The target is a GYD domain-containing protein from Chloroflexota.

Target sequence: MARYLATIEGTTEAFRGFIQNPENRQTANQPLFNSLGFDIEHYWFGVGETNIYLVFTTADDDADTQALVMAVCASGIVHSMKVSRIMTAEEGVVAMKRAAAIVYSAPGNS

Starting antibody Fv, with VH and VL each numbered sequentially: VH: QVQLVQSGAEVKKPGASVKVSCKGSGYNFLLSAMHWVRQAPGQRLEWIGEIITLKGKAKYNQKFKGRVTLTVDISASTAYMELSSLRSEDTAVYYCARLVFLTGSYIDIWGQGTLVTVSS VL: DVVMTQSPLSLPVTPGEPASISCRSSQSLQQDDGVNKLNWYLQKPGQSPQLLIYGAIYRYSGVPDRFSGSGSGTDFTLKISRVEAEDVGVYYCMQDYQLPYTFGQGTKVEIK

Predicted complex (target, then binder):
């Protein structure tokens, strides 16, 4: 299961739409995300800024993730969208254990 | 300007099929859903189904499942509703209606309607 | 299926007078965020439906402020503060809370 953080800078048109339709945007957009095999875990507004921070998961298809990014950017309601793959703190423990194995197996390390 | 333009009226015999088209313009067709609704004479409006455009994922009212197929042609910005095994009670005006995601969550714009008449 | 019940089914009005249409659902339409998933549409003679109110209370872009929606849960009302000749037609409530989406019977508003 892959997890992504999208940092989205909304346009005037996007915020006008939100003001005219006050509702939970995570709930409202979930059917779109579910149709692509994604699930929205978090939808956050940056306080004092125009950024929206979106966390979503997928069983993973890079083409589907990229298609979503391209479609959102083509909508005209987004100035920019940056997507980063992320992991939980629990998943980070697995990475830490593997890194320890690499460090102790590297040449010159005893 | 957002528009939904549907194909023209159809006259069909019982047991035939009909395919109604709905061409959308002036909005992001990919980040939208197309809903289909019908209105038989003297009856209330009845929801048939929806298709989410980007992946072509459809959901159907159980009443029509097995007889209705919703599809999209993204390159033509056109949605289609095909209804098979037509009966006289399928005589109705069929509407397409859009829902845009991201900043909306409700059906706002409707096509002009397509009269389908089923008679022997 | 959620059953939607409108009243009255026929509403003759005098221009300049208020009008009120009731819609009741067989179950609550309120989401966890407090939004009621109920819309009001007007179908003018010979036309397709047009959106007036969404989320029970929000006026759609371009809709005159003489139209207002109220209610929550299972009981909803559309009000027209001063009916104009162009307001004639059939008014429908619709729930978009759960599939299948369902409509009321319609309320025919006409000038008497």
């Amino acid at each position: 299961m892959a997890r992504y953080l999208a940092t989205i800078e909304g346009t005037t048109e996007a915020f006008r739409g939100f003001i005219q339709n006050p509702e939970n945007r995570q709930t409202a957009n979930q059917p779109l995300f579910n149709s692509l095999g994604f699930d929205i875990e978090h939808y956050w507004f940056g306080v004092g800024e125009t950024n929206i921070y979106l966390v979503f998961t997928t069983a993973d298809d890079d083409a589907d993730t990229q298609a979503l990014v391209m479609a959102v950017c083509a909508s005209g309601i987004v100035h920019s969208m940056k997507v980063s793959r992320i992991m939980t703190a629990e998943e980070g423990v697995v990475a830490m254990k593997r890194a320890a194995a690499i460090v102790y197996s590297a040449p010159g390390n005893s | 300007q957002v528009q939904l333009v549907q194909s023209g009226a159809e006259v069909k015999k019982p047991g035939a099929s009909v395919k109604v088209s709905c061409k959308g313009s002036g909005y992001n067709f990919l980040l939208s859903a197309m809903h289909w609704v019908r209105q038989a004479p003297g009856q209330r409006l009845e929801w048939i189904g929806e298709i989410i455009t980007l992946k072509g994922k459809a959901k159907y009212n159980q009443k029509f499942k097995g007889r209705v197929t919703l599809t999209v042609d993204i390159s033509a910005s056109t949605a289609y509703m095909e209804l098979s095994s037509l009966r006289s009670e399928d005589t109705a005006v069929y509407y397409c209606a859009r829902l845009v995601f991201l900043t909306g969550s409700y059906i706002d714009i409707w096509g002009q309607g397509t009269l389908v008449t089923v008679s022997s | 299926d959620v059953v939607m019940t409108q009243s009255p089914l026929s509403l003759p009005v005098t221009p300049g007078e208020p009008a009120s249409i009731s819609c009741r659902s067989s179950q609550s339409l309120q989401q966890d965020d407090g939004v009621n998933k109920l819309n009001w549409y007007l179908q003018k003679p010979g036309q397709s439906p047009q959106l007036l109110i969404y989320g029970a209370i929000y006026r759609y872009s371009g809709v005159p402020d003489r139209f207002s929606g109220s209610g929550s849960g299972t009981d909803f009302t559309l009000k027209i503060s001063r009916v104009e000749a162009e307001d004639v037609g059939v008014y429908y409530c619709m729930q978009d809370y759960q599939l299948p989406y369902t409509f009321g019977q319609g309320t025919k508003v006409e000038i008497k």

Every structure and outcome described here is a computed prediction, and none comes from an experiment.

The first mutant, VH Phe101Thr, has weakened predicted binding. In the parent sequence, this CDR-H3 ring lies against Pro31 and Leu32 on a target helix. Threonine is probably too small and polar to cover that nonpolar patch, although the mutant cannot be placed reliably enough to show its contacts.

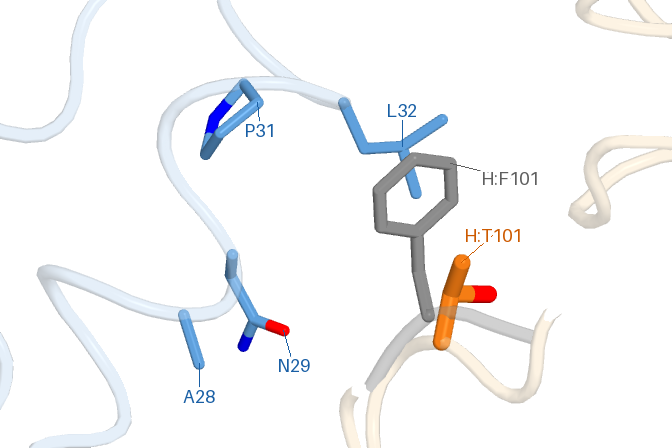
VH Phe101Thr, with the old side chain in gray, the new one in orange, and target Ala28, Asn29, Pro31 and Leu32 in blue. Dashes in these pictures mark polar contacts in a single prediction; only those that persist from model to model count as bonds in the text.

After VH Lys55Phe, the predicted affinity for the target is lower. The CDR-H2 lysine touches target Leu36 and forms a salt bridge with target Asp64. Phenylalanine removes the charge and adds a rigid ring that may fit poorly, but no dependable pose is available to check this.

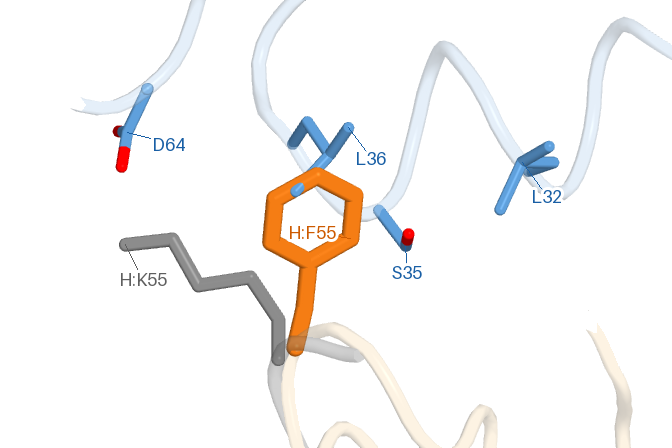
VH Lys55Phe, laid onto the parent's pose, with target Leu32, Ser35, Leu36 and Asp64.

For VH Thr103Val, modelled binding persists essentially unchanged relative to the parent sequence. This CDR-H3 threonine rests against target Ala14, Gly17 and Phe18, and its backbone hydrogen-bonds to target Asn21. Valine has nearly the same shape and keeps all but the Gly17 contact, suggesting that the hydroxyl is dispensable.

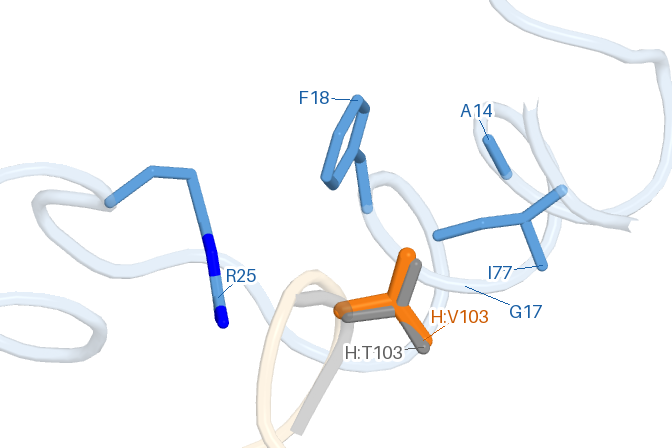
VH Thr103Val beside target Ala14, Gly17, Phe18, Arg25 and Ile77.

The predicted consequence of VH Thr103Ile is preserved binding. Isoleucine still meets target Ala14 and Phe18 and also reaches Ile77, but the Gly17 contact and the backbone bond to Asn21 disappear. Gains and losses may roughly cancel. The starting design remains the parent sequence.

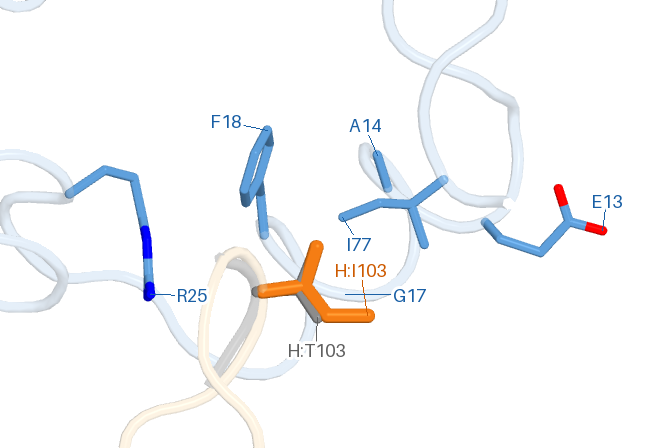
VH Thr103Ile beside target Glu13, Ala14, Gly17, Phe18, Arg25 and Ile77.

After VH Lys55Ser, the computed affinity is much higher. Serine gives up the salt bridge to target Asp64, stays against Leu36, and both touches and hydrogen-bonds to Ser35. Elsewhere, VH Leu30 gains target Ala71, VH Leu54 gains target Leu68, and VH Ile52 takes over from VH Leu31 on target Leu32. A small polar residue may let CDR-H2 settle against the helix in a way that neither lysine nor phenylalanine allows. This mutant becomes the parent sequence.

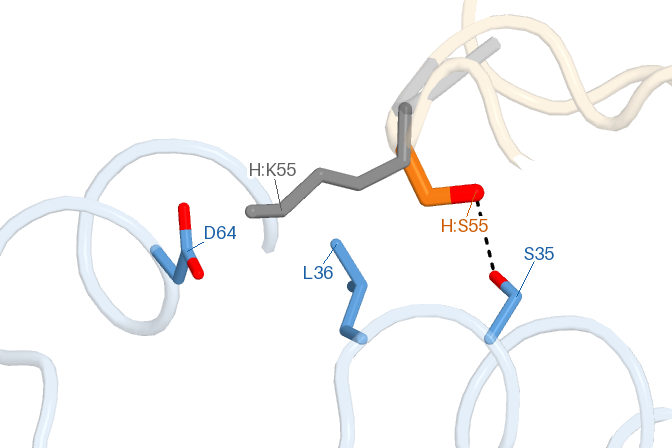
VH Lys55Ser with target Ser35, Leu36 and Asp64.

For VH Thr103Gly, predicted binding deteriorates relative to the new parent, in which the threonine contacts target Ala14 and Phe18. Glycine loses both and only grazes the target. Other loops shift too, with VH Leu31 trading target Ala71 and Val72 for Ser75. Removing the side chain probably leaves a gap and makes CDR-H3 more flexible.

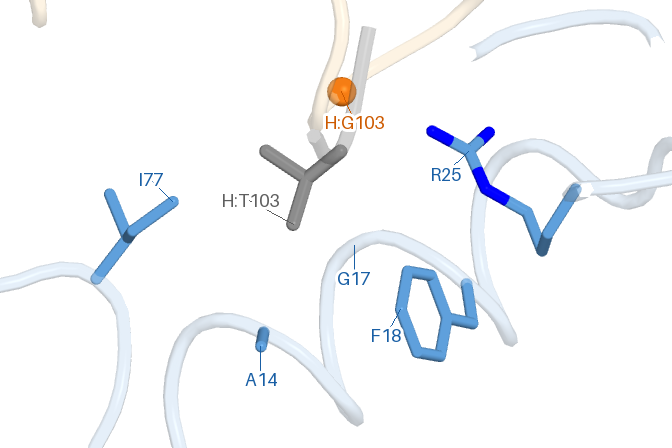
VH Thr103Gly beside target Ala14, Gly17, Phe18, Arg25 and Ile77.

The consequence of VH Thr103Tyr is weakened binding in the prediction. Tyrosine keeps target Phe18 and reaches Gly17 and Ile77, but loses Ala14, while VH Leu54 parts from target Leu68. The ring may be too bulky to sit where the compact, branched residues do without disturbing the rest of the interface.

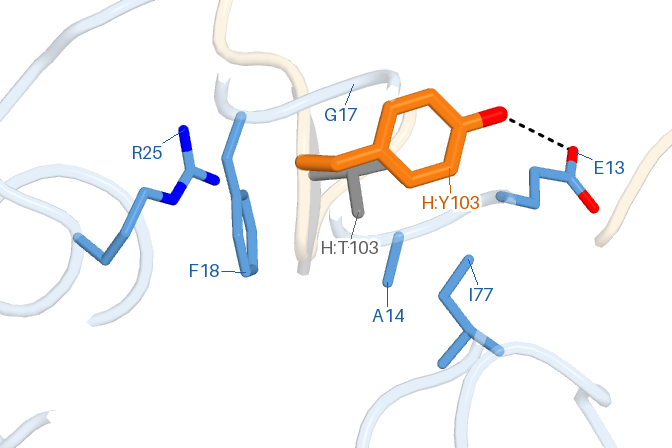
VH Thr103Tyr beside target Glu13, Ala14, Gly17, Phe18, Arg25 and Ile77.

After VH Thr103Ala, the expected affinity is lower. Alanine falls short of target Ala14 and Phe18 and merely brushes Arg25, which also loses its hydrogen bond to the backbone of VH Gly104. Taken together, the mutants at this position suggest a preference for a medium-sized, beta-branched side chain. Threonine stays.

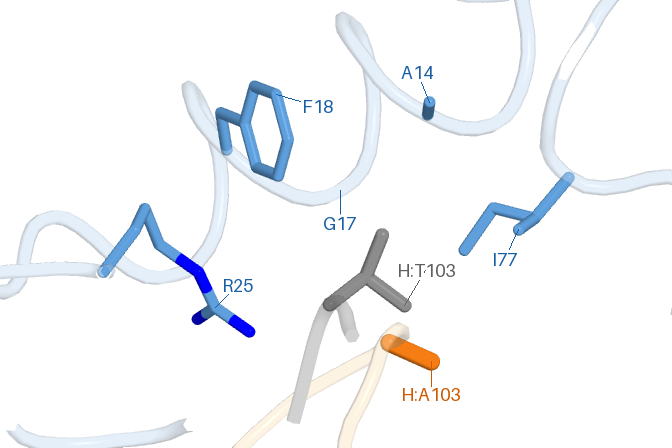
VH Thr103Ala beside target Ala14, Gly17, Phe18, Arg25 and Ile77.

For VH Asn28Phe/Tyr106Phe, modelled binding improves on the parent sequence. In CDR-H1, asparagine touches only target Ser75, whereas phenylalanine spreads over Ala71, Ala74 and Ser75, small helical residues that plausibly leave room for a flat ring. In CDR-H3, tyrosine only skims target Asn21, whereas phenylalanine rests against both Asn21 and Glu23.

The neighbors also adjust: among other shifts, VH Phe101 gains target Pro31, while VH Thr103 loses target Ala14 and Phe18. Better packing of the two rings may outweigh the losses, but neither mutation is tested alone, so the credit belongs to the pair. Both are carried forward.

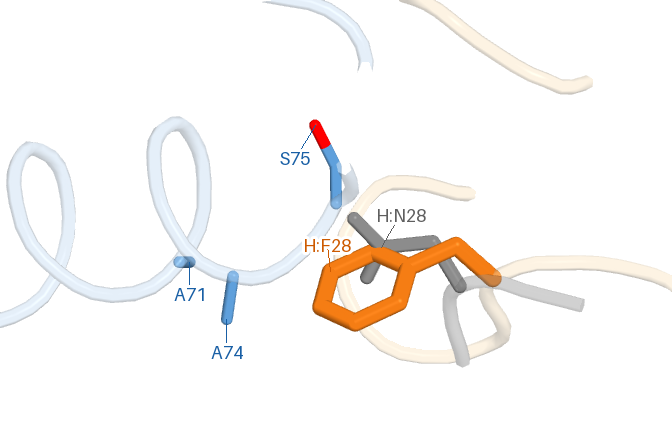
VH Asn28Phe with target Ala71, Ala74 and Ser75.

VH Leu102His results in preserved predicted binding. Leucine and histidine both lean on target Ile77 from CDR-H3, and both use their backbone to hydrogen-bond to target Arg25. Such a bond needs no particular side chain, which may help explain the tolerance. The parent keeps leucine.

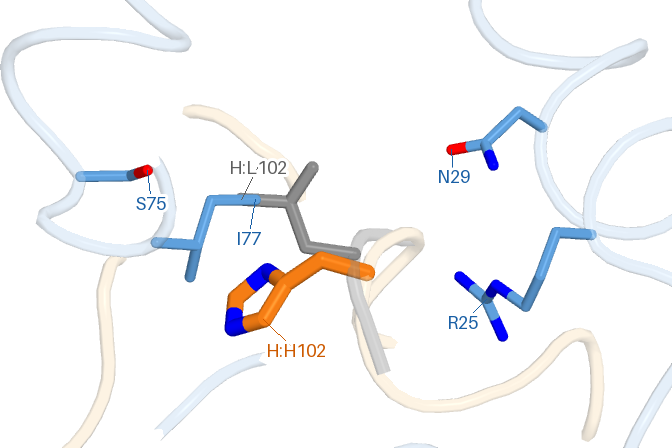
VH Leu102His with target Arg25, Asn29, Ser75 and Ile77.

After VL Tyr54Ser, the predicted affinity is higher. This framework tyrosine lies against Asn21 and Pro22 in a target loop, and serine replaces that packing with a hydrogen bond to Asn21. VH Thr103 regains target Ala14, and hydrogen bonds form from the VH Gly104 backbone to target Arg25 and from VL Asp33 to the backbone of target Asn24. A few contacts lapse, including that of VH Leu30 with target Ala71. The smaller side chain may let this polar loop sit more comfortably against both chains. The mutation joins the parent sequence.

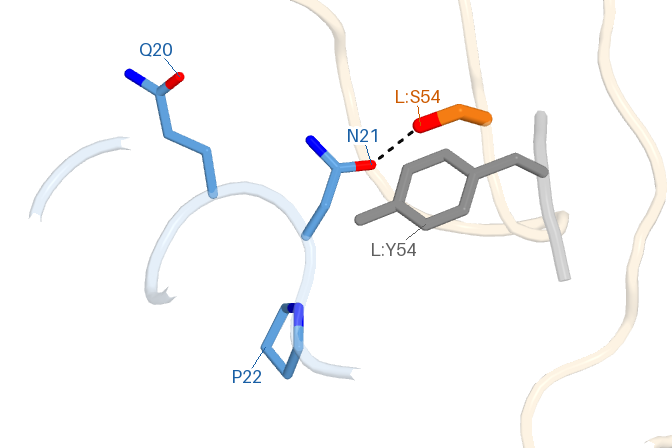
VL Tyr54Ser with target Gln20, Asn21 and Pro22.

For VH Ser105Tyr, computed binding stays about level with the parent sequence. The CDR-H3 serine hydrogen-bonds to target Glu23 and touches Ala28. Tyrosine loses the bond, keeps Ala28 and extends to Pro31, while VL Gln31 supplies a new hydrogen bond to target Glu23. The exchange appears even, and serine is retained.

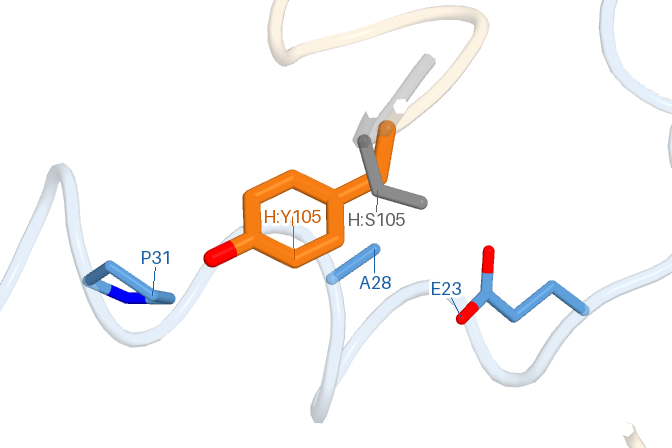
VH Ser105Tyr with target Glu23, Ala28 and Pro31.

The modelled consequence of VH Phe106Met is preserved binding. Phenylalanine sits against target Asn21, which methionine hardly reaches. That contact therefore seems to contribute little by itself. Phenylalanine remains in the parent.

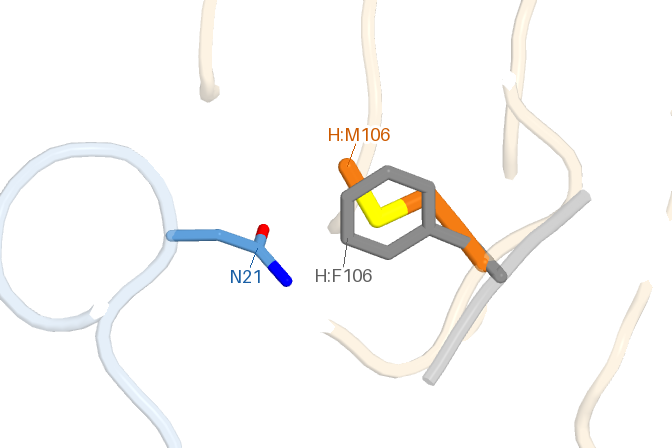
VH Phe106Met with target Asn21.

After VL Tyr58Asn, the predicted affinity is about the same. The CDR-L2 tyrosine covers target Asn21 and Pro22 and hydrogen-bonds to the Pro22 backbone. Asparagine keeps only the Asn21 contact, and VH Lys57 loses its bond to the backbone of target Ser35. The contacts do not explain why these losses cost so little. The mutation is not kept.

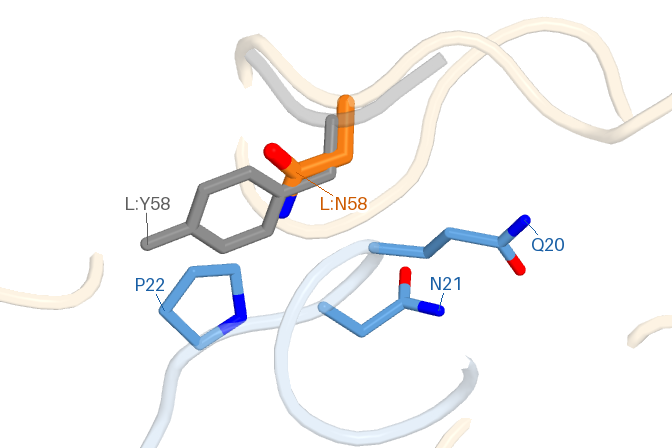
VL Tyr58Asn with target Gln20, Asn21 and Pro22.

For VL Tyr58Arg, expected binding is essentially unchanged from the parent sequence. Arginine, long and able to donate hydrogen bonds, reproduces the tyrosine's contacts with target Asn21 and Pro22. VL Ser54 loses its bond to target Asn21, perhaps offset by VH Leu54 meeting target Ala71 and VH Thr103 meeting target Gly17. Tyrosine stays.

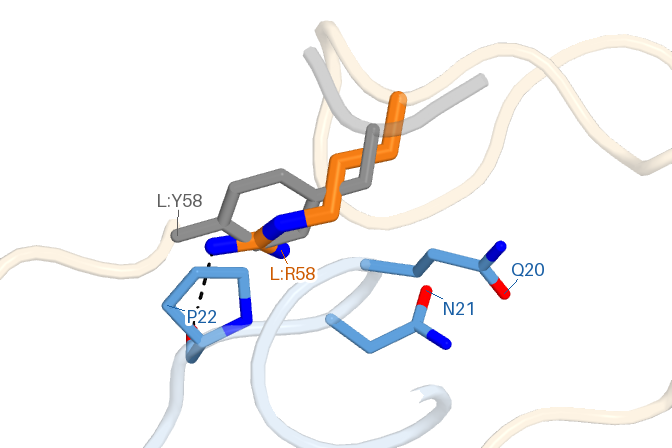
VL Tyr58Arg with target Gln20, Asn21 and Pro22.

VL Asp33Leu leaves predicted binding about where it is. The CDR-L1 aspartate touches target Asn24 and hydrogen-bonds to its backbone, whereas leucine makes no lasting contact. VL Tyr58 also loses its bond to target Pro22. These interactions may be worth little overall, as is common for polar groups that can bond to water instead. The parent keeps aspartate.

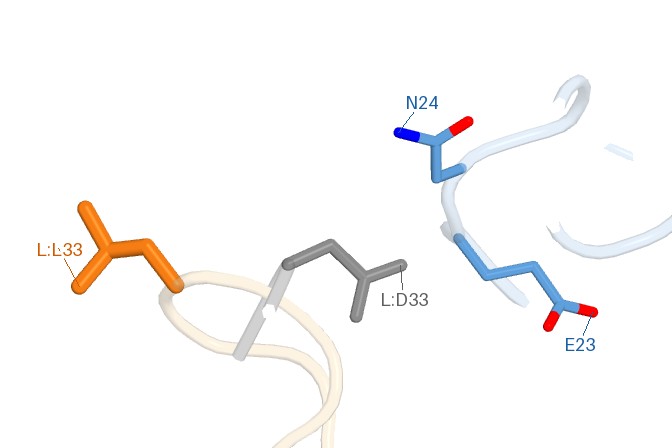
VL Asp33Leu with target Glu23 and Asn24.

The best design in the series combines VH Asn28Phe/Lys55Ser/Tyr106Phe with VL Tyr54Ser. It is predicted to bind far better than the starting design, and its interface is modelled with confidence.

Final sequence: VH: QVQLVQSGAEVKKPGASVKVSCKGSGYFFLLSAMHWVRQAPGQRLEWIGEIITLSGKAKYNQKFKGRVTLTVDISASTAYMELSSLRSEDTAVYYCARLVFLTGSFIDIWGQGTLVTVSS VL: DVVMTQSPLSLPVTPGEPASISCRSSQSLQQDDGVNKLNWYLQKPGQSPQLLISGAIYRYSGVPDRFSGSGSGTDFTLKISRVEAEDVGVYYCMQDYQLPYTFGQGTKVEIK

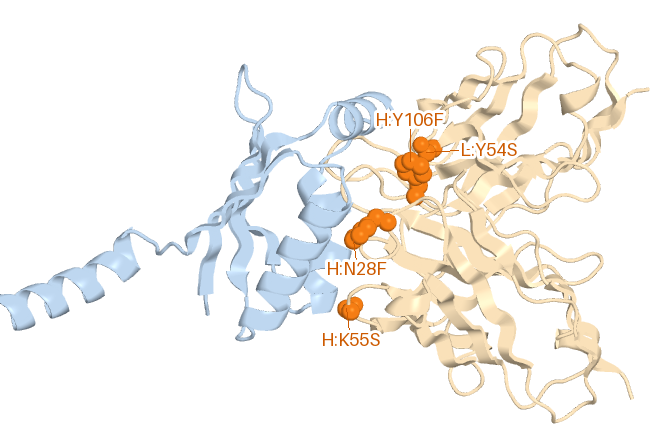
The whole final complex, with the target in pale blue, the binder in pale orange, and side chains that differ from the start as orange spheres.

Against this target, the predictions favor nonpolar side chains on the helices. VH Phe101, Leu31 and Ile52 gather around target Leu32, and threonine is a poor substitute at VH 101. A phenylalanine at VH 28 covers target Ala71, Ala74 and Ser75 and is favored together with VH Phe106, where methionine also serves. VH 103, near target Ala14, suits a beta-branched residue such as threonine, valine or isoleucine. Glycine and alanine appear too small there, and tyrosine too large.

At two polar sites, the predictions favor a small hydrogen-bonding side chain. Serine at VH 55, facing target Ser35, brings the largest gain, and lysine and phenylalanine are best avoided there. Serine is likewise preferred to tyrosine at VL 54, facing target Asn21.

The best design also holds target Arg25 through the backbones of VH 102 and 104, and pairs target Glu23 with VL Lys37, although the need for these bonds is not tested directly. The substitutions tried at VH 102, VH 105, VL 33 and VL 58 make little predicted difference, so these positions appear to offer some freedom in the choice of side chain.